# Minibinder design against a bacterial folate-pathway kinase

The target is bacterial 2-amino-4-hydroxy-6-hydroxymethyldihydropteridine diphosphokinase, an enzyme of folate biosynthesis.

Target sequence: MAKAFLSIGTNLGERLENLNDALSGLAASDKIKITNVSSVYETDAVGYEDQAAFLNIAVEIETDFPPVDLLDFCLALELELGRVRLFKWGPRLIDIDVLLYDDVKIDTEKLKIPHPYMKERAFVLIPLIEISPEKSNLVDNPAILEEQGVRKIKNQVNW

The site consists mainly of target loops, including N11–E14, G47–F54, L86–L93 and H115–Y117, together with nearby strands and part of a helix. The binder has 93 residues in three helices.

Starting binder sequence: MSEKDIYLDMFEKNLDLFEKEVEELKKMEPGEELTEEQKEIFAKAFFLLAFAHRMVRGPLVEYLSEEQKERFFELFREFKKKFMEIIEAQKKQ

Modelled complex:
């Protein structure tokens, strides 16, 4: 059983409901145990004039999925959640990214672990460090944590 | 073709298709019920959006120029604006 960290983001539809449904979808797998979930963070759309803010969480899991199978599961879940809601108040966009998987390093076209650019994105790092403080050692430039407009809006309570 | 060239070609073709579907969505008037054809347009637009959005957040995003990313986010913004107009009209029913 391996330890993995995921980032979940959403900015279309009922954003809090989307996060909760993603967590429930992960928990429905016999091969996944959710062991920690961050608070909910909101981030402005940097560099793009859309006023729709992203909501982001980090999730710690224990899993029997190998890394590529975990990615495939997360991609399938993204699509399933979108399909279930297509025409009853429309589709919802939910991103589930695999950030870290034990101490594994993978660099293929399909999967890169550690996730590329996670070190440059406060909306990934801030929730991740909340649930795994030792991951603060991933921060190369601390200034980004204050510059990118990430704010905590709610403690995770329901999933 | 190189790995990068294939990736860029897929992204651009995806955006061309996404743009076509977004233009079709713009023709829709908010109303009580979507026709089956209109639902198909939303479904196509959503899958094209999701595919491109995944590429922009994925491990090969460094292959994309800033102009390519900006094109995607402008189309996404247009999709979202029209999507919300239609859904809000349906919720009032």
């Amino acid at each position: 059983m391996a330890k993995a960290f995921l980032s979940i983001g959403t900015n279309l539809g009922e954003r809090l409901e989307n996060l909760n449904d993603a967590l429930s979808g992960l928990a429905a797998s016999d091969k996944i145990k959710i062991t920690n979930v961050s608070s909910v963070y909101e981030t402005d759309a940097v560099g793009y004039e859309d006023q729709a803010a992203f909501l982001n969480i980090a999730v710690e899991i224990e899993t029997d999925f190998p890394p590529v199978d975990l990615l495939d599961f997360c991609l399938a879940l993204e699509l399933e959640l979108g399909r279930v809601r297509l025409f009853k108040w429309g589709p919802r966009l939910i991103d589930i990214d695999v950030l870290l998987y034990d101490d594994v390093k993978i660099d293929t076209e399909k999967l890169k672990i550690p996730h590329p650019y996670m070190k440059e994105r406060a909306f990934v790092l801030i929730p991740l460090i909340e649930i795994s403080p030792e991951k603060s050692n991933l921060v190369d430039n601390p200034a980004i944590l204050e510059e990118q407009g990430v704010r905590k809006i709610k403690n995770q309570v329901n999933w | 073709m190189s790995e990068k060239d294939i990736y860029l070609d897929m992204f651009e073709k995806n955006l061309d298709l996404f743009e076509k579907e977004v233009e079709e969505l713009k023709k829709m008037e908010p109303g009580e019920e979507l026709t089956e054809e209109q639902k198909e347009i939303f479904a196509k637009a959503f899958f094209l959006l999701a595919f491109a959005h995944r590429m922009v957040r994925g491990p090969l995003v460094e292959y994309l120029s800033e102009e390519q990313k900006e094109r995607f986010f402008e189309l996404f913004r247009e999709f979202k604006k029209k999507f919300m107009e239609i859904i809000e009209a349906q919720k009032k029913q």

All structures and changes in binding described here come from computation, not experiment. Each design mutates the incumbent, the best binder so far, and is compared with it. The starting binder has no reliably predicted position on the target.

## 1. F42->K/E62->I

F42 in binder helix 2 becomes cationic, and loop residue E62 becomes hydrophobic. Neither has defined contacts beforehand. The calculation disfavors the pair, and with both binders placed uncertainly, no contact explains why.

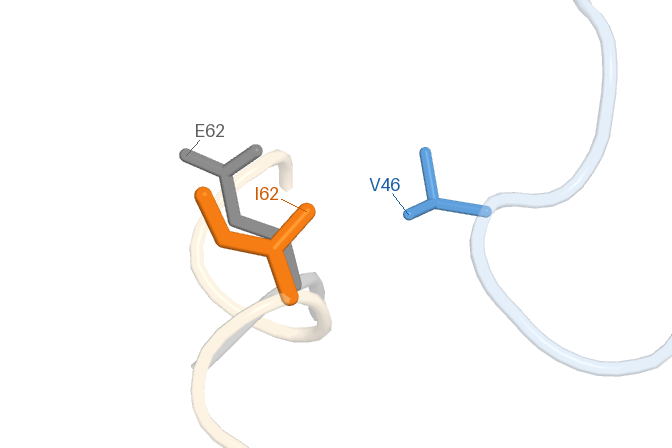
E62->I near target V46, with the old binder overlaid on the new pose (old side chain gray, new orange, target blue). The close-ups each come from a single predicted structure, whose polar contacts are dashed; the discussion ignores those that don't recur across predictions.

## 2. F46->D/F47->I/R57->L/K91->E

Helix 2 loses two aromatic rings and an arginine, while position 91 in helix 3 reverses charge. Their original partners are unknown. This more acidic design is predicted to diminish binding, and its placement remains unresolved.

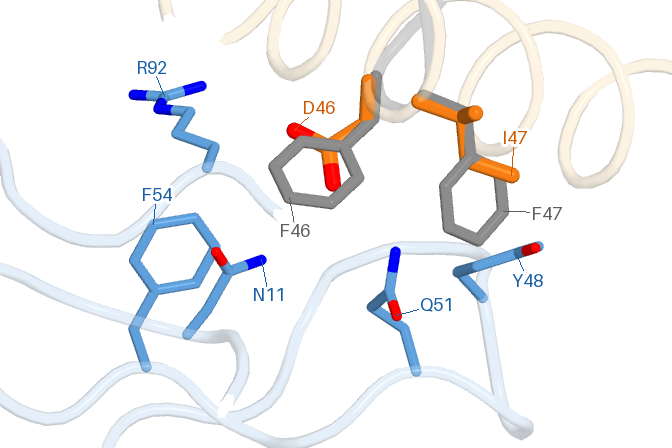
F46->D/F47->I near target Y48, F54 and R92, with the old binder overlaid on the new pose.

## 3. E3->V/K80->H

Valine replaces an acid in helix 1, and histidine a lysine in helix 3, neither with assignable contacts. Predicted binding is essentially unchanged, so the start remains the incumbent.

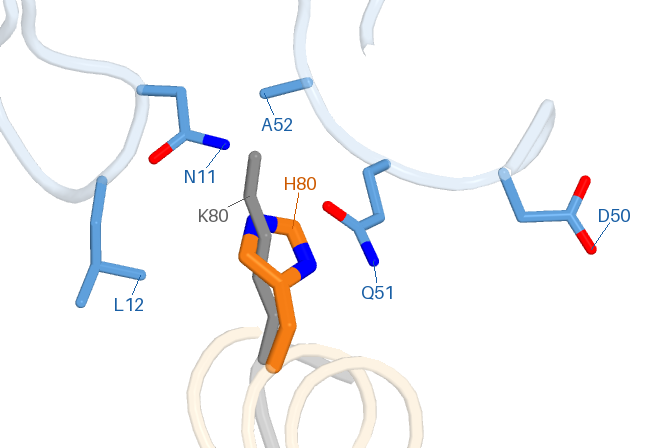
K80->H near target N11, L12 and A52.

## 4. H53->L/F73->Y

H53 in helix 2 loses its hydrogen-bonding ring, and F73 in helix 3 gains a hydroxyl. Neither has established partners. The design is disfavored by the calculation, which offers no dependable interface to interpret.

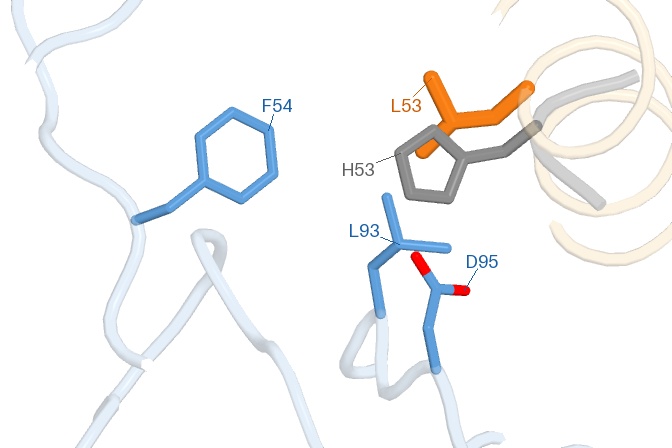
H53->L near target F54, L93 and D95.

## 5. A43->K/I87->S

Two nonpolar residues with undefined contacts, in helices 2 and 3, become polar. The calculation is indifferent to the pair, and neither mutation is kept.

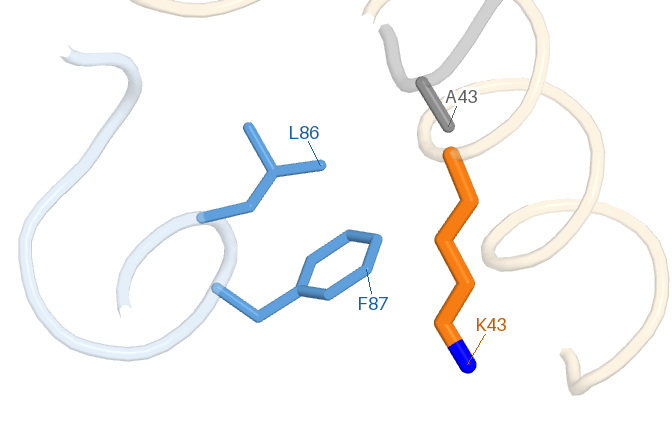
A43->K beside target L86 and F87.

## 6. E70->S/I87->K

Helix 3 loses an acid and gains a base, again at positions without known partners. Computed binding stays about level, docking stays uncertain, and the start is retained.

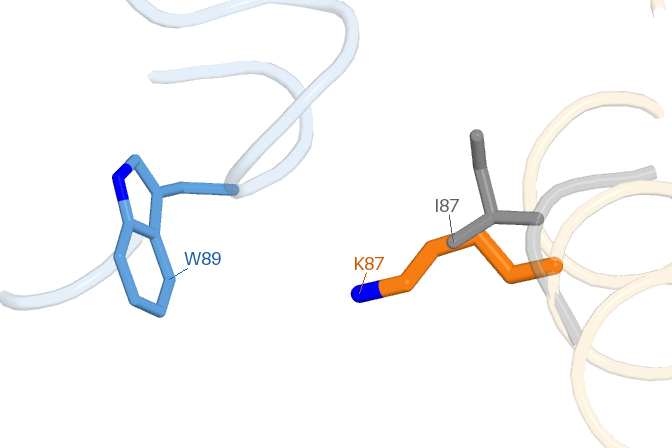
I87->K near target W89, with the old binder overlaid on the new pose.

## 7. E3->V/F46->I/E70->K/F73->Y

Mutations across all three helices of the unplaced binder remove an acid, shrink a hydrophobe, reverse a charge and add a hydroxyl. They are predicted to boost binding, and this design becomes the incumbent.

A defined interface appears. Binder V3 lies against target E109, I46 against target P91, and Y73 against target Y48 and E49, while K70 has no consistent partner. Packing at separate patches may settle the orientation. No mutation can be credited alone, and V3 and Y73 brought no gain in earlier combinations.

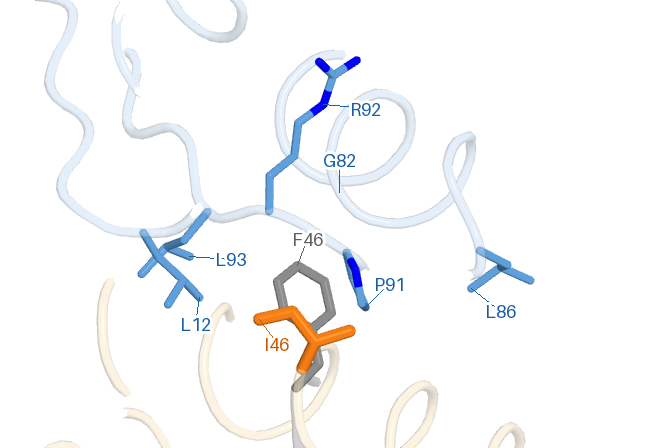
F46->I near target L12, P91 and L93.

## 8. F79->Y/Q90->Y

In helix 3, F79 rests on target L12 and Q90 only grazes target W89. Tyrosine at both positions is strongly favored by the calculation, and both are carried forward.

Y79 keeps its contact, and Y90 now packs against target W89. Elsewhere, binder P59, Y73 and F83 gain target K110, Q51 and G13, respectively. A broad ring meeting tryptophan plausibly helps, although the mutations are not tested separately.

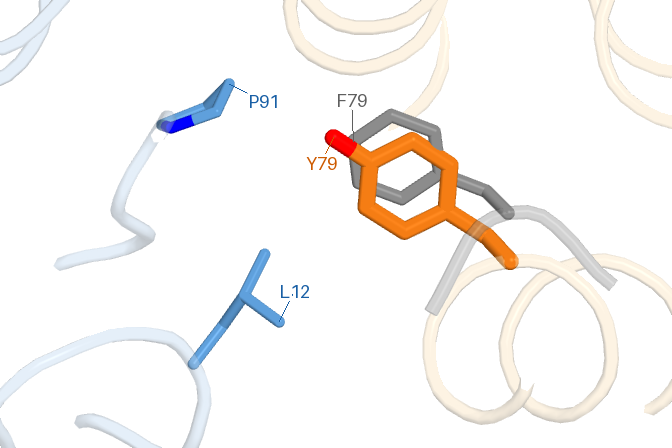
F79->Y beside target L12 and P91.

## 9. K39->E/Y73->M

K39 in helix 2 lies against target F87, and Y73 covers target Y48, E49 and Q51. Replacing them is predicted to diminish binding sharply, and the binder loses its defined placement. Methionine lacks tyrosine's flat face, and glutamate may suit an aromatic neighbor less well than lysine does. Either could be responsible.

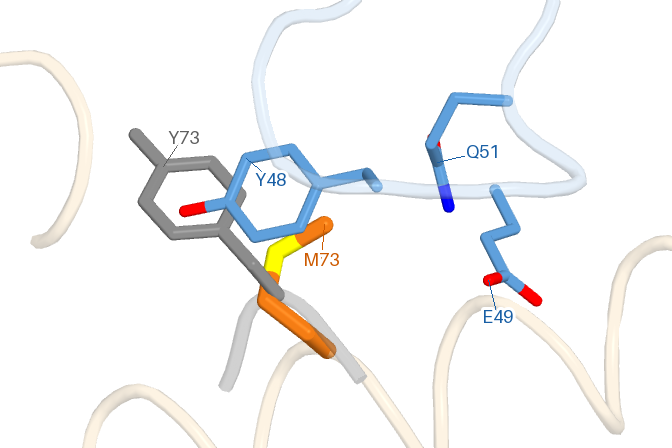
Y73->M beside target Y48, E49 and Q51.

## 10. A43->F/V56->W/P59->Q/F83->H

In helix 2, A43 skims target L86, F87 and P91, and V56 brushes target R121. Loop residue P59 meets target E109, K110 and K112, with a backbone hydrogen bond to the last. F83 in helix 3 contacts target L12, G13, G90 and P91.

The calculation heavily disfavors this design and finds no reliable pose. Bulky rings may crowd helix 2, or removing proline may loosen the loop, but the four effects cannot be separated.

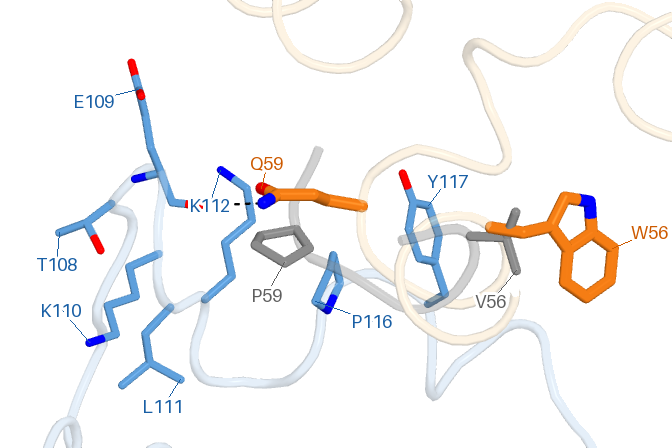
P59->Q/V56->W near target E109, K110, K112 and Y117.

## 11. R57->A/K91->I

R57 in helix 2 forms salt bridges with target E78, D95 and D97, plus a backbone hydrogen bond to target H115. K91 pairs with target E14 and leans on target W89. Predicted binding diminishes greatly, leaving no clear interface. Neither replacement can pair with an acid, so lost charge complementarity is a likely cause.

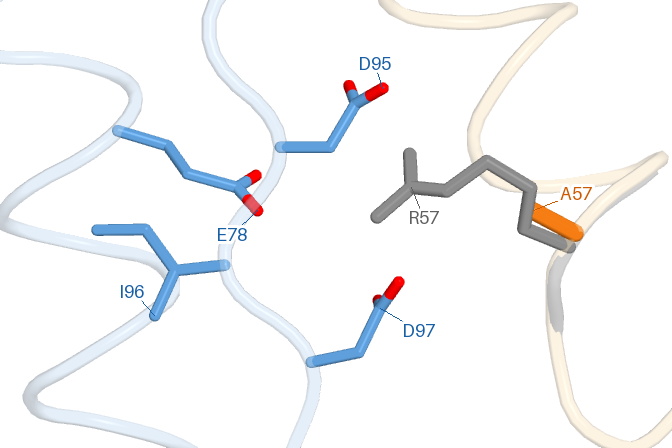
R57->A near target E78, D95 and D97, with the variant overlaid on the earlier pose.

## 12. V61->M/K70->L

Loop residue V61 touches target Y117, and K70, in the incumbent, rests on target Y48. The pair is strongly disfavored by the calculation.

Both replacements keep those partners, but other contacts shift. Binder R57 loses its salt bridge to target D97 and its packing on target D95, gaining target F54 and R121 instead. Binder L49 leaves target L93, while I46 reaches target L12. The penalty may therefore arise indirectly, by disturbing the arginine's fit among the acids.

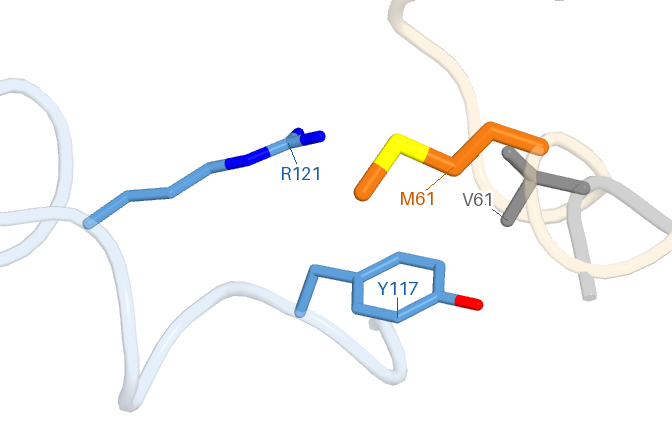
V61->M near target Y117 and R121.

## 13. K39->A/K91->M

Two lysines become neutral: K39, which contacts target F87, and K91, which contacts target E14 and W89. The mutations are predicted to diminish binding severely, and the pose becomes uncertain. Alanine has little reach and methionine cannot form a salt bridge, so either loss could matter.

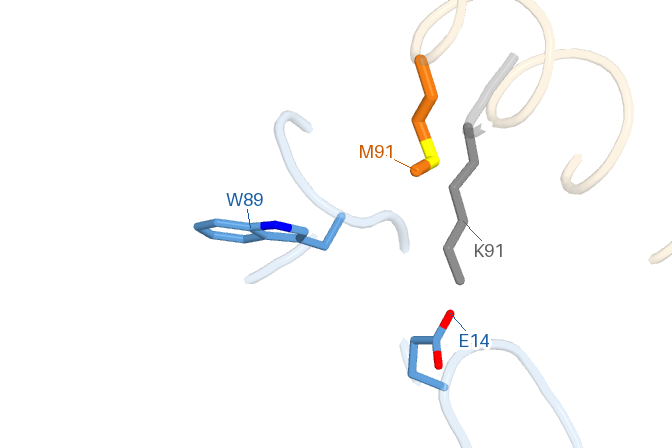
K91->M beside target E14 and W89.

## 14. R57->F/G58->V

Phenylalanine replaces the arginine bridging target E78, D95 and D97, and valine replaces a loop glycine that lightly touches target P116. The calculation disfavors this by a wide margin and no longer places the binder reliably. Bulk probably cannot substitute for charge here, though valine may also strain the turn.

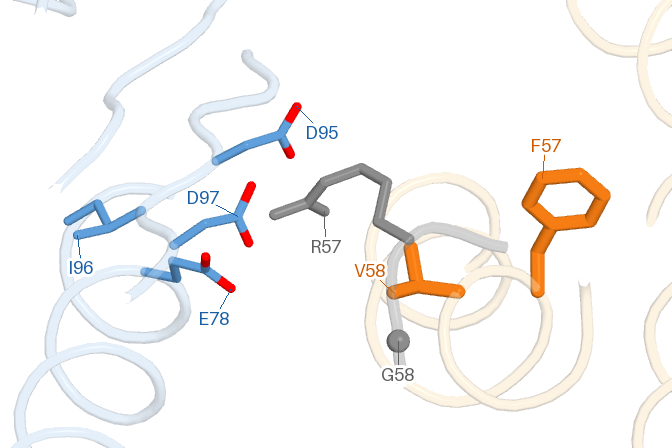
R57->F/G58->V near target E78, D95 and D97, with the variant overlaid on the earlier pose.

## 15. K80->H/F83->H

On helix 3, K80 hydrogen-bonds to the backbone of target N11 and A52, while F83 covers target L12, G13, G90 and P91. The two histidines are predicted to boost binding, making this the incumbent.

H80 keeps the bond to target N11 and packs on target N11 and L12, while H83 retains target L12 and P91. Binder K69 gains a salt bridge to target E49, although binder E66 also approaches that acid, and Y73 adds a backbone hydrogen bond to target Q51. Compact polar rings may suit this mixture of exposed backbone and nonpolar side chains. Both mutations appeared earlier without a gain, suggesting that context matters.

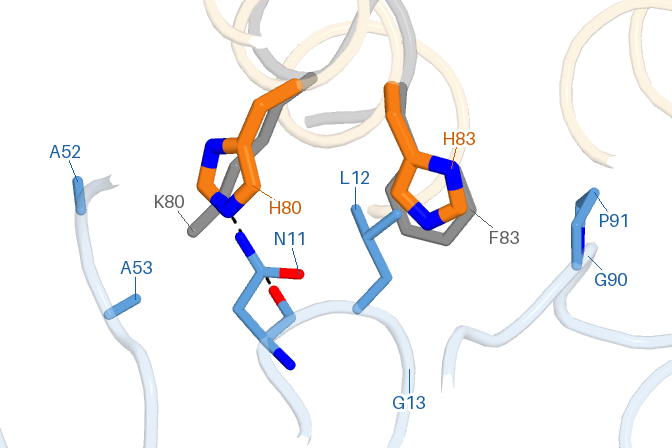
K80->H/F83->H near target N11, L12 and P91.

## 16. F42->W/K69->H/F76->D/K91->M

F42 in helix 2 contacts target F87 and P91. In helix 3, F76 nestles among target N11, Q51, F54 and L93, while K69 and K91 pair with target E49 and E14, respectively. Computed binding diminishes steeply, and no settled pose remains. Putting aspartate in a partly hydrophobic pocket is probably costly, but the larger ring and the missing lysines could contribute.

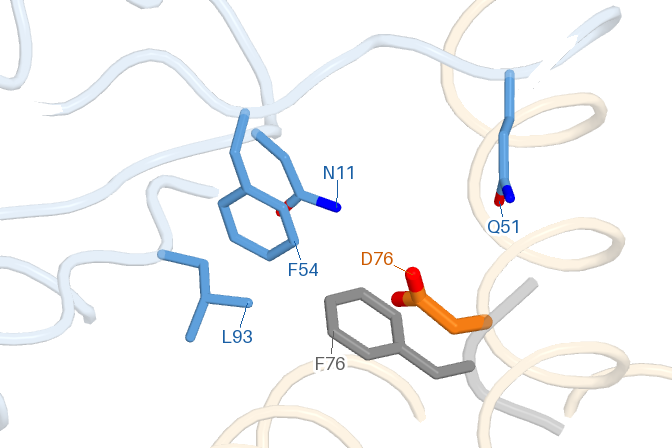
F76->D among target N11, Q51, F54 and L93.

## 17. K39->V/I46->K

In helix 2, K39 meets target F87 and I46 meets target P91. These mutations, which move a positive charge along the helix, are strongly disfavored by the calculation, and docking becomes unclear. Lysine may fit poorly against the proline, or valine may fall short of the phenylalanine.

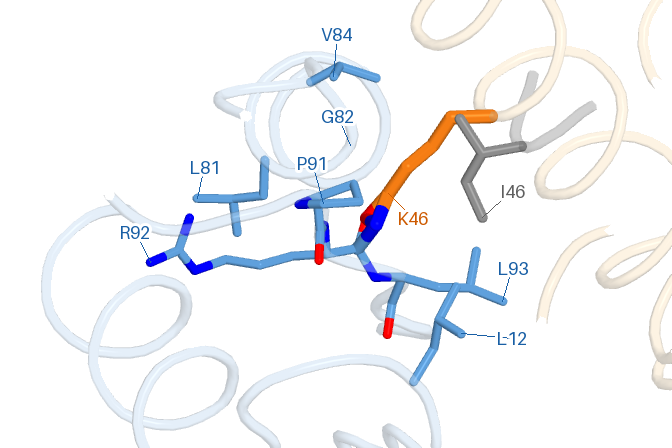
I46->K near target V84, P91 and R92.

## What the predictions favor

Design 15 is the best overall, with a confidently modelled interface and far better predicted binding than the start. It carries E3->V/F46->I/E70->K/F73->Y/F79->Y/K80->H/F83->H/Q90->Y.

Final binder sequence: MSVKDIYLDMFEKNLDLFEKEVEELKKMEPGEELTEEQKEIFAKAIFLLAFAHRMVRGPLVEYLSEEQKKRFYELFREYHKKHMEIIEAYKKQ

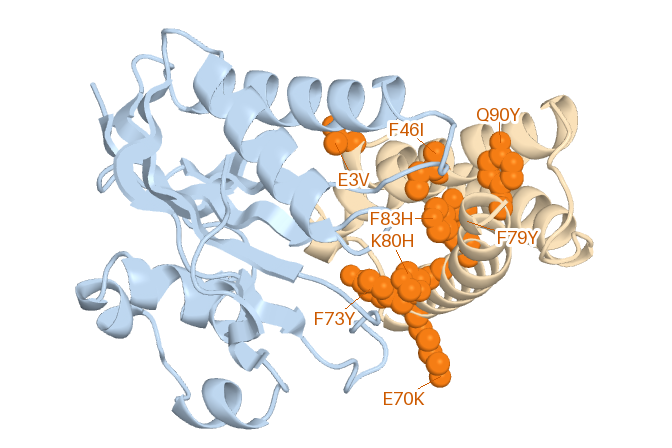
The final complex, with the target pale blue, the binder pale orange and side chains differing from the start as orange spheres.

Because mutations always come in groups, individual preferences are inferences. The predictions favor long cationic side chains facing the target's acids, notably binder R57 at target E78, D95 and D97, and K91 at target E14. Binder R54 and K69 add further salt bridges.

They also favor nonpolar packing by binder F42 and I46 on target P91, and by F76 near target F54 and L93. Tyrosines suit binder positions 73 and 90, beside target Y48 and the target's F87–W89 stretch, where binder K39 also lies. Histidines at binder 80 and 83 suit the surface around target L12.

The predictions argue against combinations that strip charge from binder 39, 57 or 91, add charge at 46 or 76, put large rings at 43 and 56, or remodel the binder's G58–V61 loop. Even mutations that preserve their own contacts deserve caution if they shift binder R57 among its acidic partners.